# Fitting an antibody Fv to an Alteromonas redoxin domain-containing protein

A surface that mixes oily side chains with charged ones sets a binder two tasks. It must cover the nonpolar groups closely, and it must offer partners to the polar groups it takes out of water. The site on this redoxin domain-containing protein, from an unclassified Alteromonas, posed both, with aromatic and aliphatic residues lying among lysines, carboxylates and exposed backbone.

Target sequence: MFKKLTPLYFALSLILVSSPSWGASLYSIKLDSLTQLDTIALEDYQNKILVLTIFEPECPWCMKQFKALEALYTNCDSKLQPIGIGLGSIKGLKAIVYRTKITFPAGQASTEFIALVGQPQATPFSIIVDESGQLITSFQGYIPLEKLEYAFQDICA

Starting Fv: VH: EVKLEESGGGLVQPGGSMKLSCVASGFSRGLRLVNWVRQSPEKGLEWVAEIRSASKGYGTHYAESVKGRFTISRDDSKSSVYLQMNNLRPEDTGIYYCTRILVIGLSYWGQGTLVTVSA VL: DIVLTQSPASLAVSLGQRATISCRASESVYKSGFEFLNWFQQKPGQPPKLLIYSAKFLQSGVPARFSGSGSGTDFSLNIHPMEEDDIAMYFCQQEKSKSWTFGGGTKLEIK

Co-folded model of the target and the binder:
Amino acid sequence: MFKKLTPLYFALSLILVSSPSWGASLYSIKLDSLTQLDTIALEDYQNKILVLTIFEPECPWCMKQFKALEALYTNCDSKLQPIGIGLGSIKGLKAIVYRTKITFPAGQASTEFIALVGQPQATPFSIIVDESGQLITSFQGYIPLEKLEYAFQDICA
Amino acid sequence: EVKLEESGGGLVQPGGSMKLSCVASGFSRGLRLVNWVRQSPEKGLEWVAEIRSASKGYGTHYAESVKGRFTISRDDSKSSVYLQMNNLRPEDTGIYYCTRILVIGLSYWGQGTLVTVSA
Amino acid sequence: DIVLTQSPASLAVSLGQRATISCRASESVYKSGFEFLNWFQQKPGQPPKLLIYSAKFLQSGVPARFSGSGSGTDFSLNIHPMEEDDIAMYFCQQEKSKSWTFGGGTKLEIK
Repeated sequence: MFKKLTPLYFALSLILVSSPSWGASLYSIKLDSLTQLDTIALEDYQNKILVLTIFEPECPWCMKQFKALEALYTNCDSKLQPIGIGLGSIKGLKAIVYRTKITFPAGQASTEFIALVGQPQATPFSIIVDESGQLITSFQGYIPLEKLEYAFQDICA
Repeated sequence: EVKLEESGGGLVQPGGSMKLSCVASGFSRGLRLVNWVRQSPEKGLEWVAEIRSASKGYGTHYAESVKGRFTISRDDSKSSVYLQMNNLRPEDTGIYYCTRILVIGLSYWGQGTLVTVSA
Repeated sequence: DIVLTQSPASLAVSLGQRATISCRASESVYKSGFEFLNWFQQKPGQPPKLLIYSAKFLQSGVPARFSGSGSGTDFSLNIHPMEEDDIAMYFCQQEKSKSWTFGGGTKLEIK
């Protein structure tokens, strides 16, 4: 038995620290797509601000978050890229994607993604990454469209 | 590393003028919304002014208590924001912070610059 | 403007006990599924630091002994167990209106 380390909350999921190697590791990640037969390669989205939103099956607030992100994305797709990152059953994750009608990518979280980012205590959980792969911030819970629009007004025309 | 540095504070007489500067470094180009917040022992924390991005025409918004006397401006080529303060009053005394919103609230604060308005 | 009234103005709490700070808004700060109410900690000689957003969510790096609750107009910040590192001023802040306002602050000390 090797880990008694109760992650002090940090320790596993809540404290995100980035470095140049963290960004390179992020961009190396590929996810199984929830909408297509191919993979989602995060390297394809370099040079955009990423909004990586972790979601789960049967999550009403995740659905609200996706609808707000879709509205933001519609006006900002050249500079900002939402991506859904699913934890849980593929069937349940696909139901969320279907019901929300998002046009941005959504994939199933990989082992590599969880190792890099950790597993949040609750969903939705979002990570904001700059154009060079550096972590800007993270936040727990639903953020309404008006707050997202205010925050991203510099890049969304 | 994101860093904000204020400068330009000091002692000024009532009715006088002063210009504060805030220099930003380490910021992502896409997240540069800037505010001034001041703090005094008597009034606590008070939001003062906001300046928006170039894509929003550098729109400004002011607290009622400073409207008409203060002007916020920016020079993106110098990564700087300014607060021109005219017709200063004793109640404008305080520590002036420049702050930036990331997505959640006022996430970045400088160390502040002291403005003292006194005869 | 939305007026935020904090109570108490000063609070002394023994180590290991619970500290509770209240914030009341003159009108609801709820909109579109979000409480536009934040909590800040300010230690002497430092700028304010964001602790809690949307009434209840901890900012990254904030210890789990901090918690927030409430909705609409009535909010609380709780610290349990109280530690020496928690000696500071605490402010609530609303961002529902464009003219952001802050509470008057609460000075938290060790009893």

All structures and outcomes here were computed, so every effect on binding is a prediction that no experiment has checked. HC and LC mark the binder's heavy and light chains, numbered sequentially along each sequence rather than by an antibody scheme; residues without a chain label belong to the target. Each step was compared with the template, meaning the best design up to that point.

## 1. HC L33Y

HC L33Y, in CDR-H1, ranked lower than the starting design and was dropped. The leucine had rested against Y150 and Q153, whereas the tyrosine reached only Y150. HC E50 and HC R52 stopped packing against Y150, and HC R32 traded a hydrogen bond with D154 for one to the backbone of A151. The larger ring probably disturbed the side chains gathered around Y150.

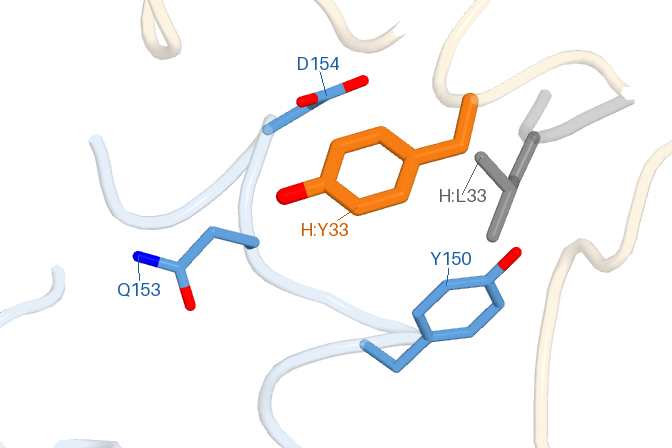
HC L33Y beside Y150, Q153 and D154, with the old side chain gray, the new one orange and target residues blue. Dashes in these pictures mark polar contacts in a single prediction; a bond that most other predictions lack is treated as absent in the text.

## 2. HC S28T/LC Y53I

The pair HC S28T/LC Y53I ranked far lower, leaving the template unchanged. HC S28 in CDR-H1 had hydrogen-bonded to E131, while the framework residue LC Y53 had lain against F139 and bonded to the backbone of Q140. The variant could not be placed reliably on the target. Threonine keeps a hydroxyl and isoleucine has none, which casts suspicion on the LC change, but neither was tried alone.

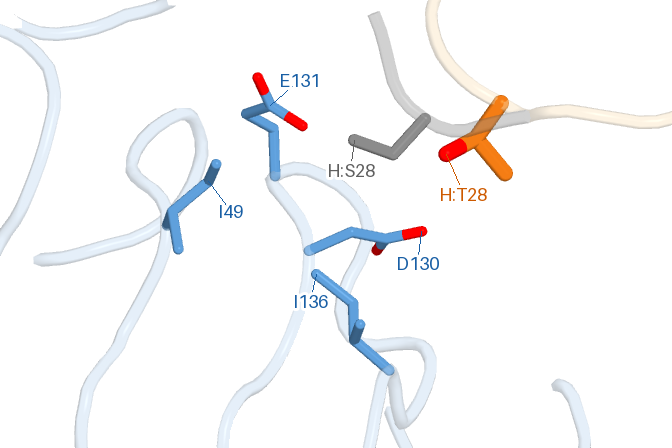
HC S28T with target residues D130, E131 and I136.

## 3. LC G33L/F34I

LC G33L/F34I, at adjacent CDR-L1 positions, also ranked far lower and was discarded. The glycine had only grazed W61 and Y142, and the phenylalanine had covered I143, P144 and K147. No dependable model of the new complex emerged. Isoleucine may have been a poor substitute for a broad ring, or leucine may have crowded the loop.

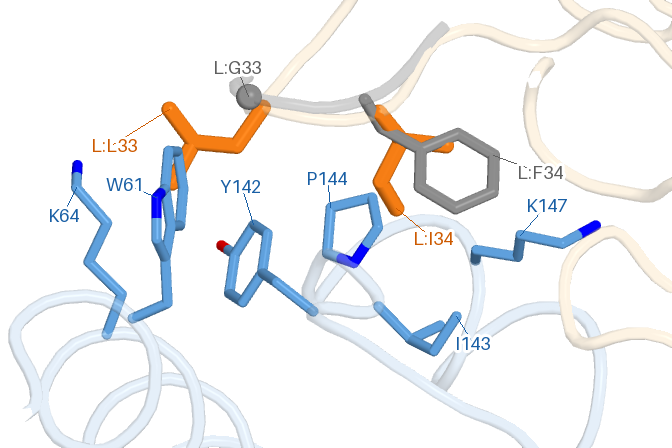
LC G33L/F34I overlaid on the template's pose, near W61, Y142, I143, P144 and K147.

## 4. HC E50D/LC Y53Q

With HC E50D/LC Y53Q, the design ranked far lower, so the template stood. HC E50 in CDR-H2 had both touched and hydrogen-bonded to Y150. Aspartate keeps the charge with a shorter reach, and glutamine lacks the ring that LC Y53 had set against F139. Either loss could have mattered, but the variant's position was too uncertain to read new contacts.

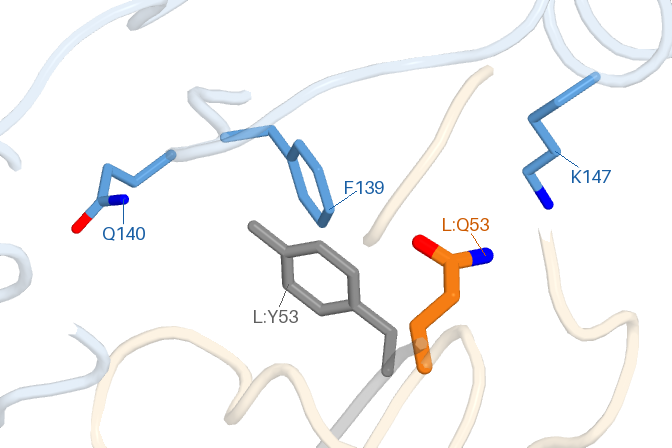
LC Y53Q with target residues F139, Q140 and K147.

## 5. HC I104G/LC G33V

Combining HC I104G/LC G33V gave a much lower rank, and neither change was kept. HC I104 in CDR-H3 had sat against the hydrophobic pair F139 and I143. Glycine removes that side chain and loosens the backbone, while valine restricts a formerly flexible spot in CDR-L1. Modeling found no convincing placement, and the two effects could not be separated.

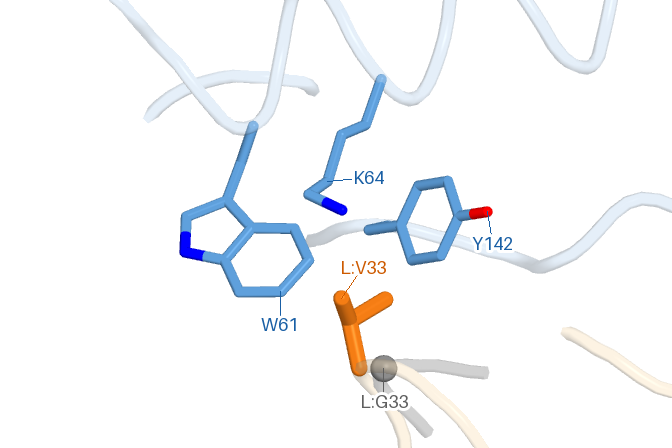
LC G33V superimposed on the template's pose, beside W61, K64 and Y142.

## 6. HC I104R

The single change HC I104R ranked far lower and was rejected. The isoleucine's contacts with F139 and I143 gave way to a complex with no trustworthy arrangement. Arginine is long, and its charge is costly to bury. Together with the glycine variant, this suggested that the patch needed a nonpolar side chain of moderate size.

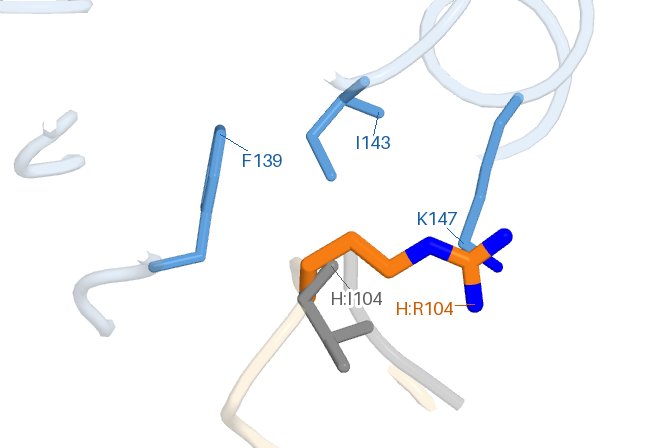
HC I104R laid onto the template's pose, with F139, I143 and K147.

## 7. HC V103F/LC W100Y

HC V103F/LC W100Y ranked far below the template and was set aside. The CDR-H3 valine had nestled among F139, A151 and F152, and the CDR-L3 tryptophan had leaned on Y150. The new contacts could not be established. Phenylalanine may have overfilled the valine's space, although the smaller ring beside Y150 could also have contributed.

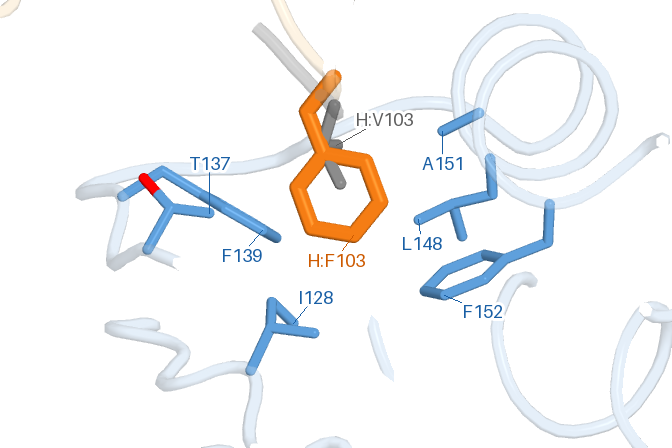
HC V103F among target residues including F139, L148, A151 and F152.

## 8. LC G33D

LC G33D ranked higher and became the template. Where glycine had scarcely reached W61 and Y142, aspartate packed against both and formed a salt bridge with K64. Its neighbor LC S32 gained a hydrogen bond to E146. The position therefore had room for a side chain, and charge pairing plausibly explained the predicted gain. Leucine and valine could not have made that bridge, though both had been tried only alongside other changes.

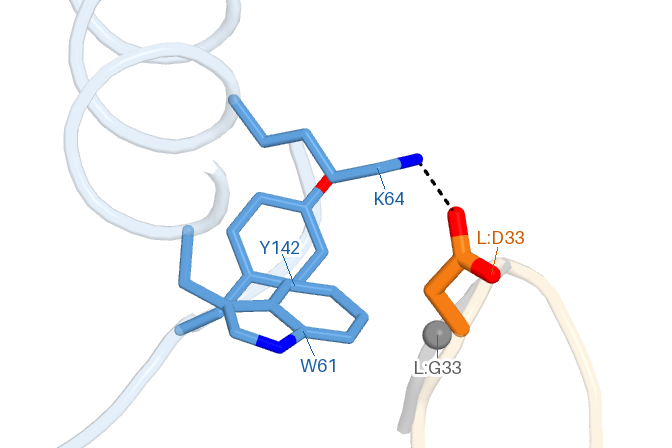
LC G33D with target residues W61, K64 and Y142.

## 9. LC Y53K

Against the new template, LC Y53K ranked lower and was not retained. Lysine still touched F139, but its hydrogen bond went to the backbone of S138 instead of Q140. The surroundings shifted too: HC V103 exchanged F139 for I128, LC F34 exchanged I143 for F139, and HC I104 picked up K147. Since every variant lacking this tyrosine had fared worse, its combination of ring and hydroxyl may have helped hold the interface in register.

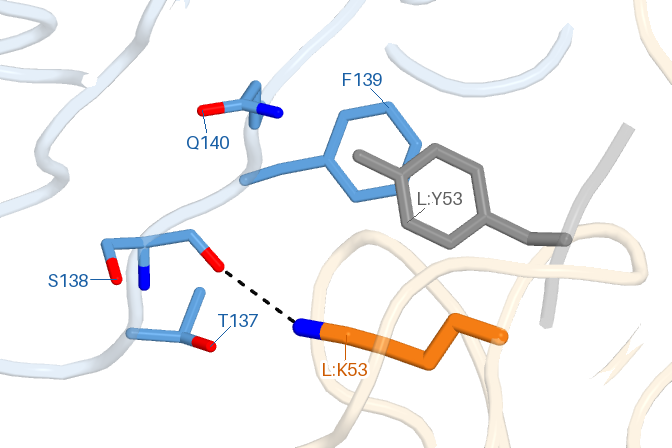
LC Y53K alongside T137, S138, F139 and Q140.

## 10. LC F36L

A far lower rank followed LC F36L, so the phenylalanine stayed. This CDR-L1 ring had lain against E146 and K147, and the leucine variant had no reliable bound orientation. Glutamate and lysine carry hydrocarbon stems beneath their charged tips, and a flat ring probably covered these better than a smaller, branched group could.

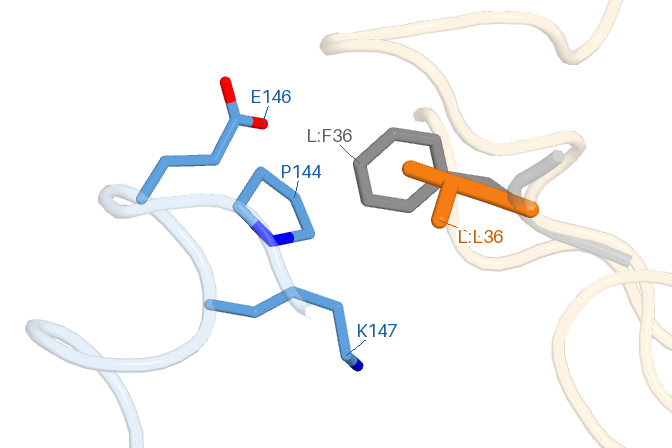
LC F36L overlaid on the template's pose, near P144, E146 and K147.

## 11. HC L33P/LC F57V

HC L33P/LC F57V ranked higher, and both changes joined LC G33D in the template. Proline kept the contacts with Y150 and Q153, unlike tyrosine in step 1. In CDR-L2, valine kept Q140 but gave up G141, and LC Y53 lost its packing against F139. These contacts did not explain the improvement. A compact proline may have steadied CDR-H1, but neither change could be credited separately.

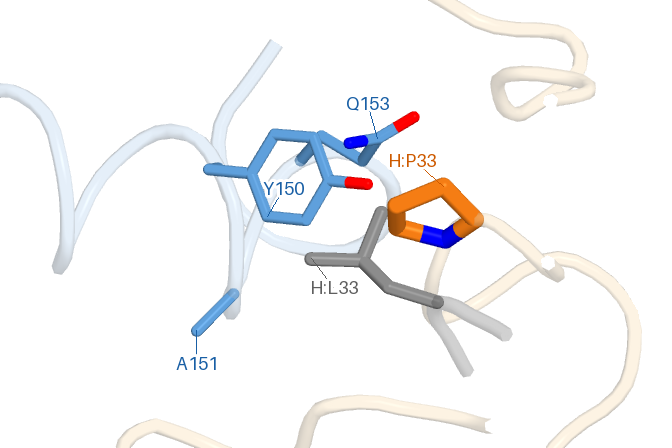
HC L33P with target residues Y150, A151 and Q153.

## 12. HC S55H

HC S55H ranked about level with the template and was not adopted. The CDR-H2 serine had hydrogen-bonded to the backbone of Q153; histidine bonded to that of D154 and packed against both residues. HC K56 gained a bond to the backbone of A157, while HC S53 lost its bond to D154. The gains and losses apparently canceled.

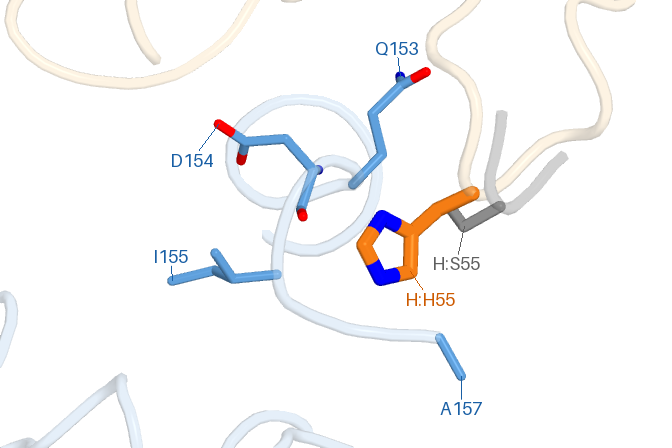
HC S55H near Q153, D154, I155 and A157.

## 13. HC G105R/LC E95S

The variant HC G105R/LC E95S ranked much lower and was abandoned. The CDR-H3 glycine had brushed K147, with which LC E95 in CDR-L3 had formed a salt bridge. No credible complex was obtained. Removing the lysine's acidic partner while adding a bulky positive group nearby was probably unfavorable, though each change's share remained unknown.

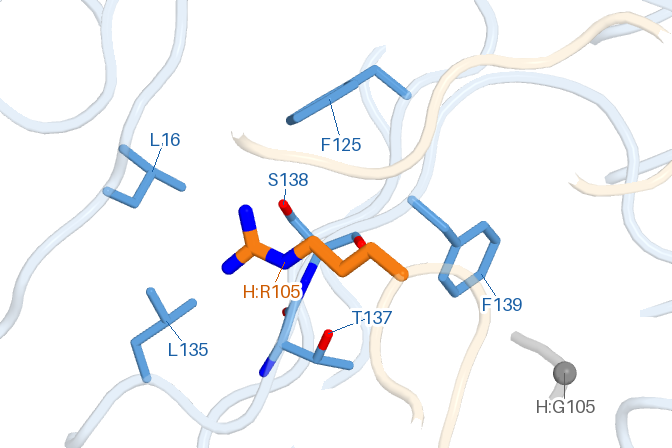
HC G105R superimposed on the template's pose, with target residues including F125, T137, S138 and F139.

## 14. HC R52L/LC Q59N

HC R52L/LC Q59N ranked higher, and both were carried forward. In CDR-H2, arginine had packed against Y150, whereas leucine settled against Q153. In CDR-L2, glutamine's faint contact with L12 gave way to no lasting contact. LC D33 added packing against K64, and HC V103 lost F152. Shedding a bulky charge may have helped, but the contacts offered no clear explanation and neither change was isolated.

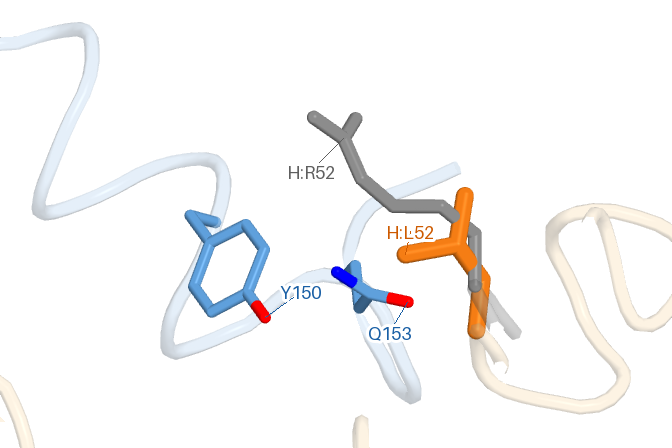
HC R52L with target residues Y150 and Q153.

## The resulting design

The best design overall carried HC L33P/R52L and LC G33D/F57V/Q59N. It ranked far higher than the start, and its interface was modeled with confidence.

Final Fv: VH: EVKLEESGGGLVQPGGSMKLSCVASGFSRGLRPVNWVRQSPEKGLEWVAEILSASKGYGTHYAESVKGRFTISRDDSKSSVYLQMNNLRPEDTGIYYCTRILVIGLSYWGQGTLVTVSA VL: DIVLTQSPASLAVSLGQRATISCRASESVYKSDFEFLNWFQQKPGQPPKLLIYSAKVLNSGVPARFSGSGSGTDFSLNIHPMEEDDIAMYFCQQEKSKSWTFGGGTKLEIK

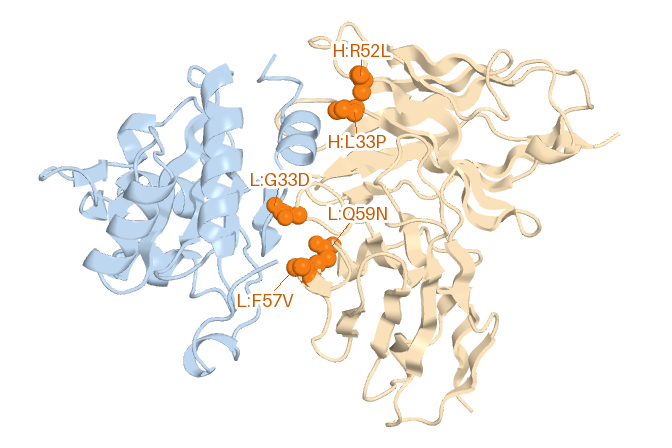
The whole final complex, with the target pale blue, the binder pale orange and side chains that differ from the start as orange spheres.

## What this target wanted

The predictions favored a closely fitted nonpolar center, with aliphatic HC V103 and HC I104 against F139. Aromatic rings were preferred at LC F34, over I143 and P144, and at LC F36, over E146 and K147, while LC Y53 supplied a hydrogen bond to the Q140 backbone. Around Y150 and Q153, the favored design used compact HC P33, nonpolar HC L52 and hydrogen-bonding HC E50.

Complementary charges surrounded this center in the final model: LC D33 with K64, LC E95 with K147, LC K31 with E146, HC R29 with E131 and D154, and HC R32 with D154. The aspartate at LC 33 was the only improvement traced to a single change.

The predictions argued most directly against arginine at HC 104, leucine at LC 36, lysine at LC 53 and tyrosine at HC 33. With less certainty, because the changes came in pairs, they also disfavored enlarging HC V103, shortening HC E50, removing the ring of LC F34 and leaving K147 without its acidic partner.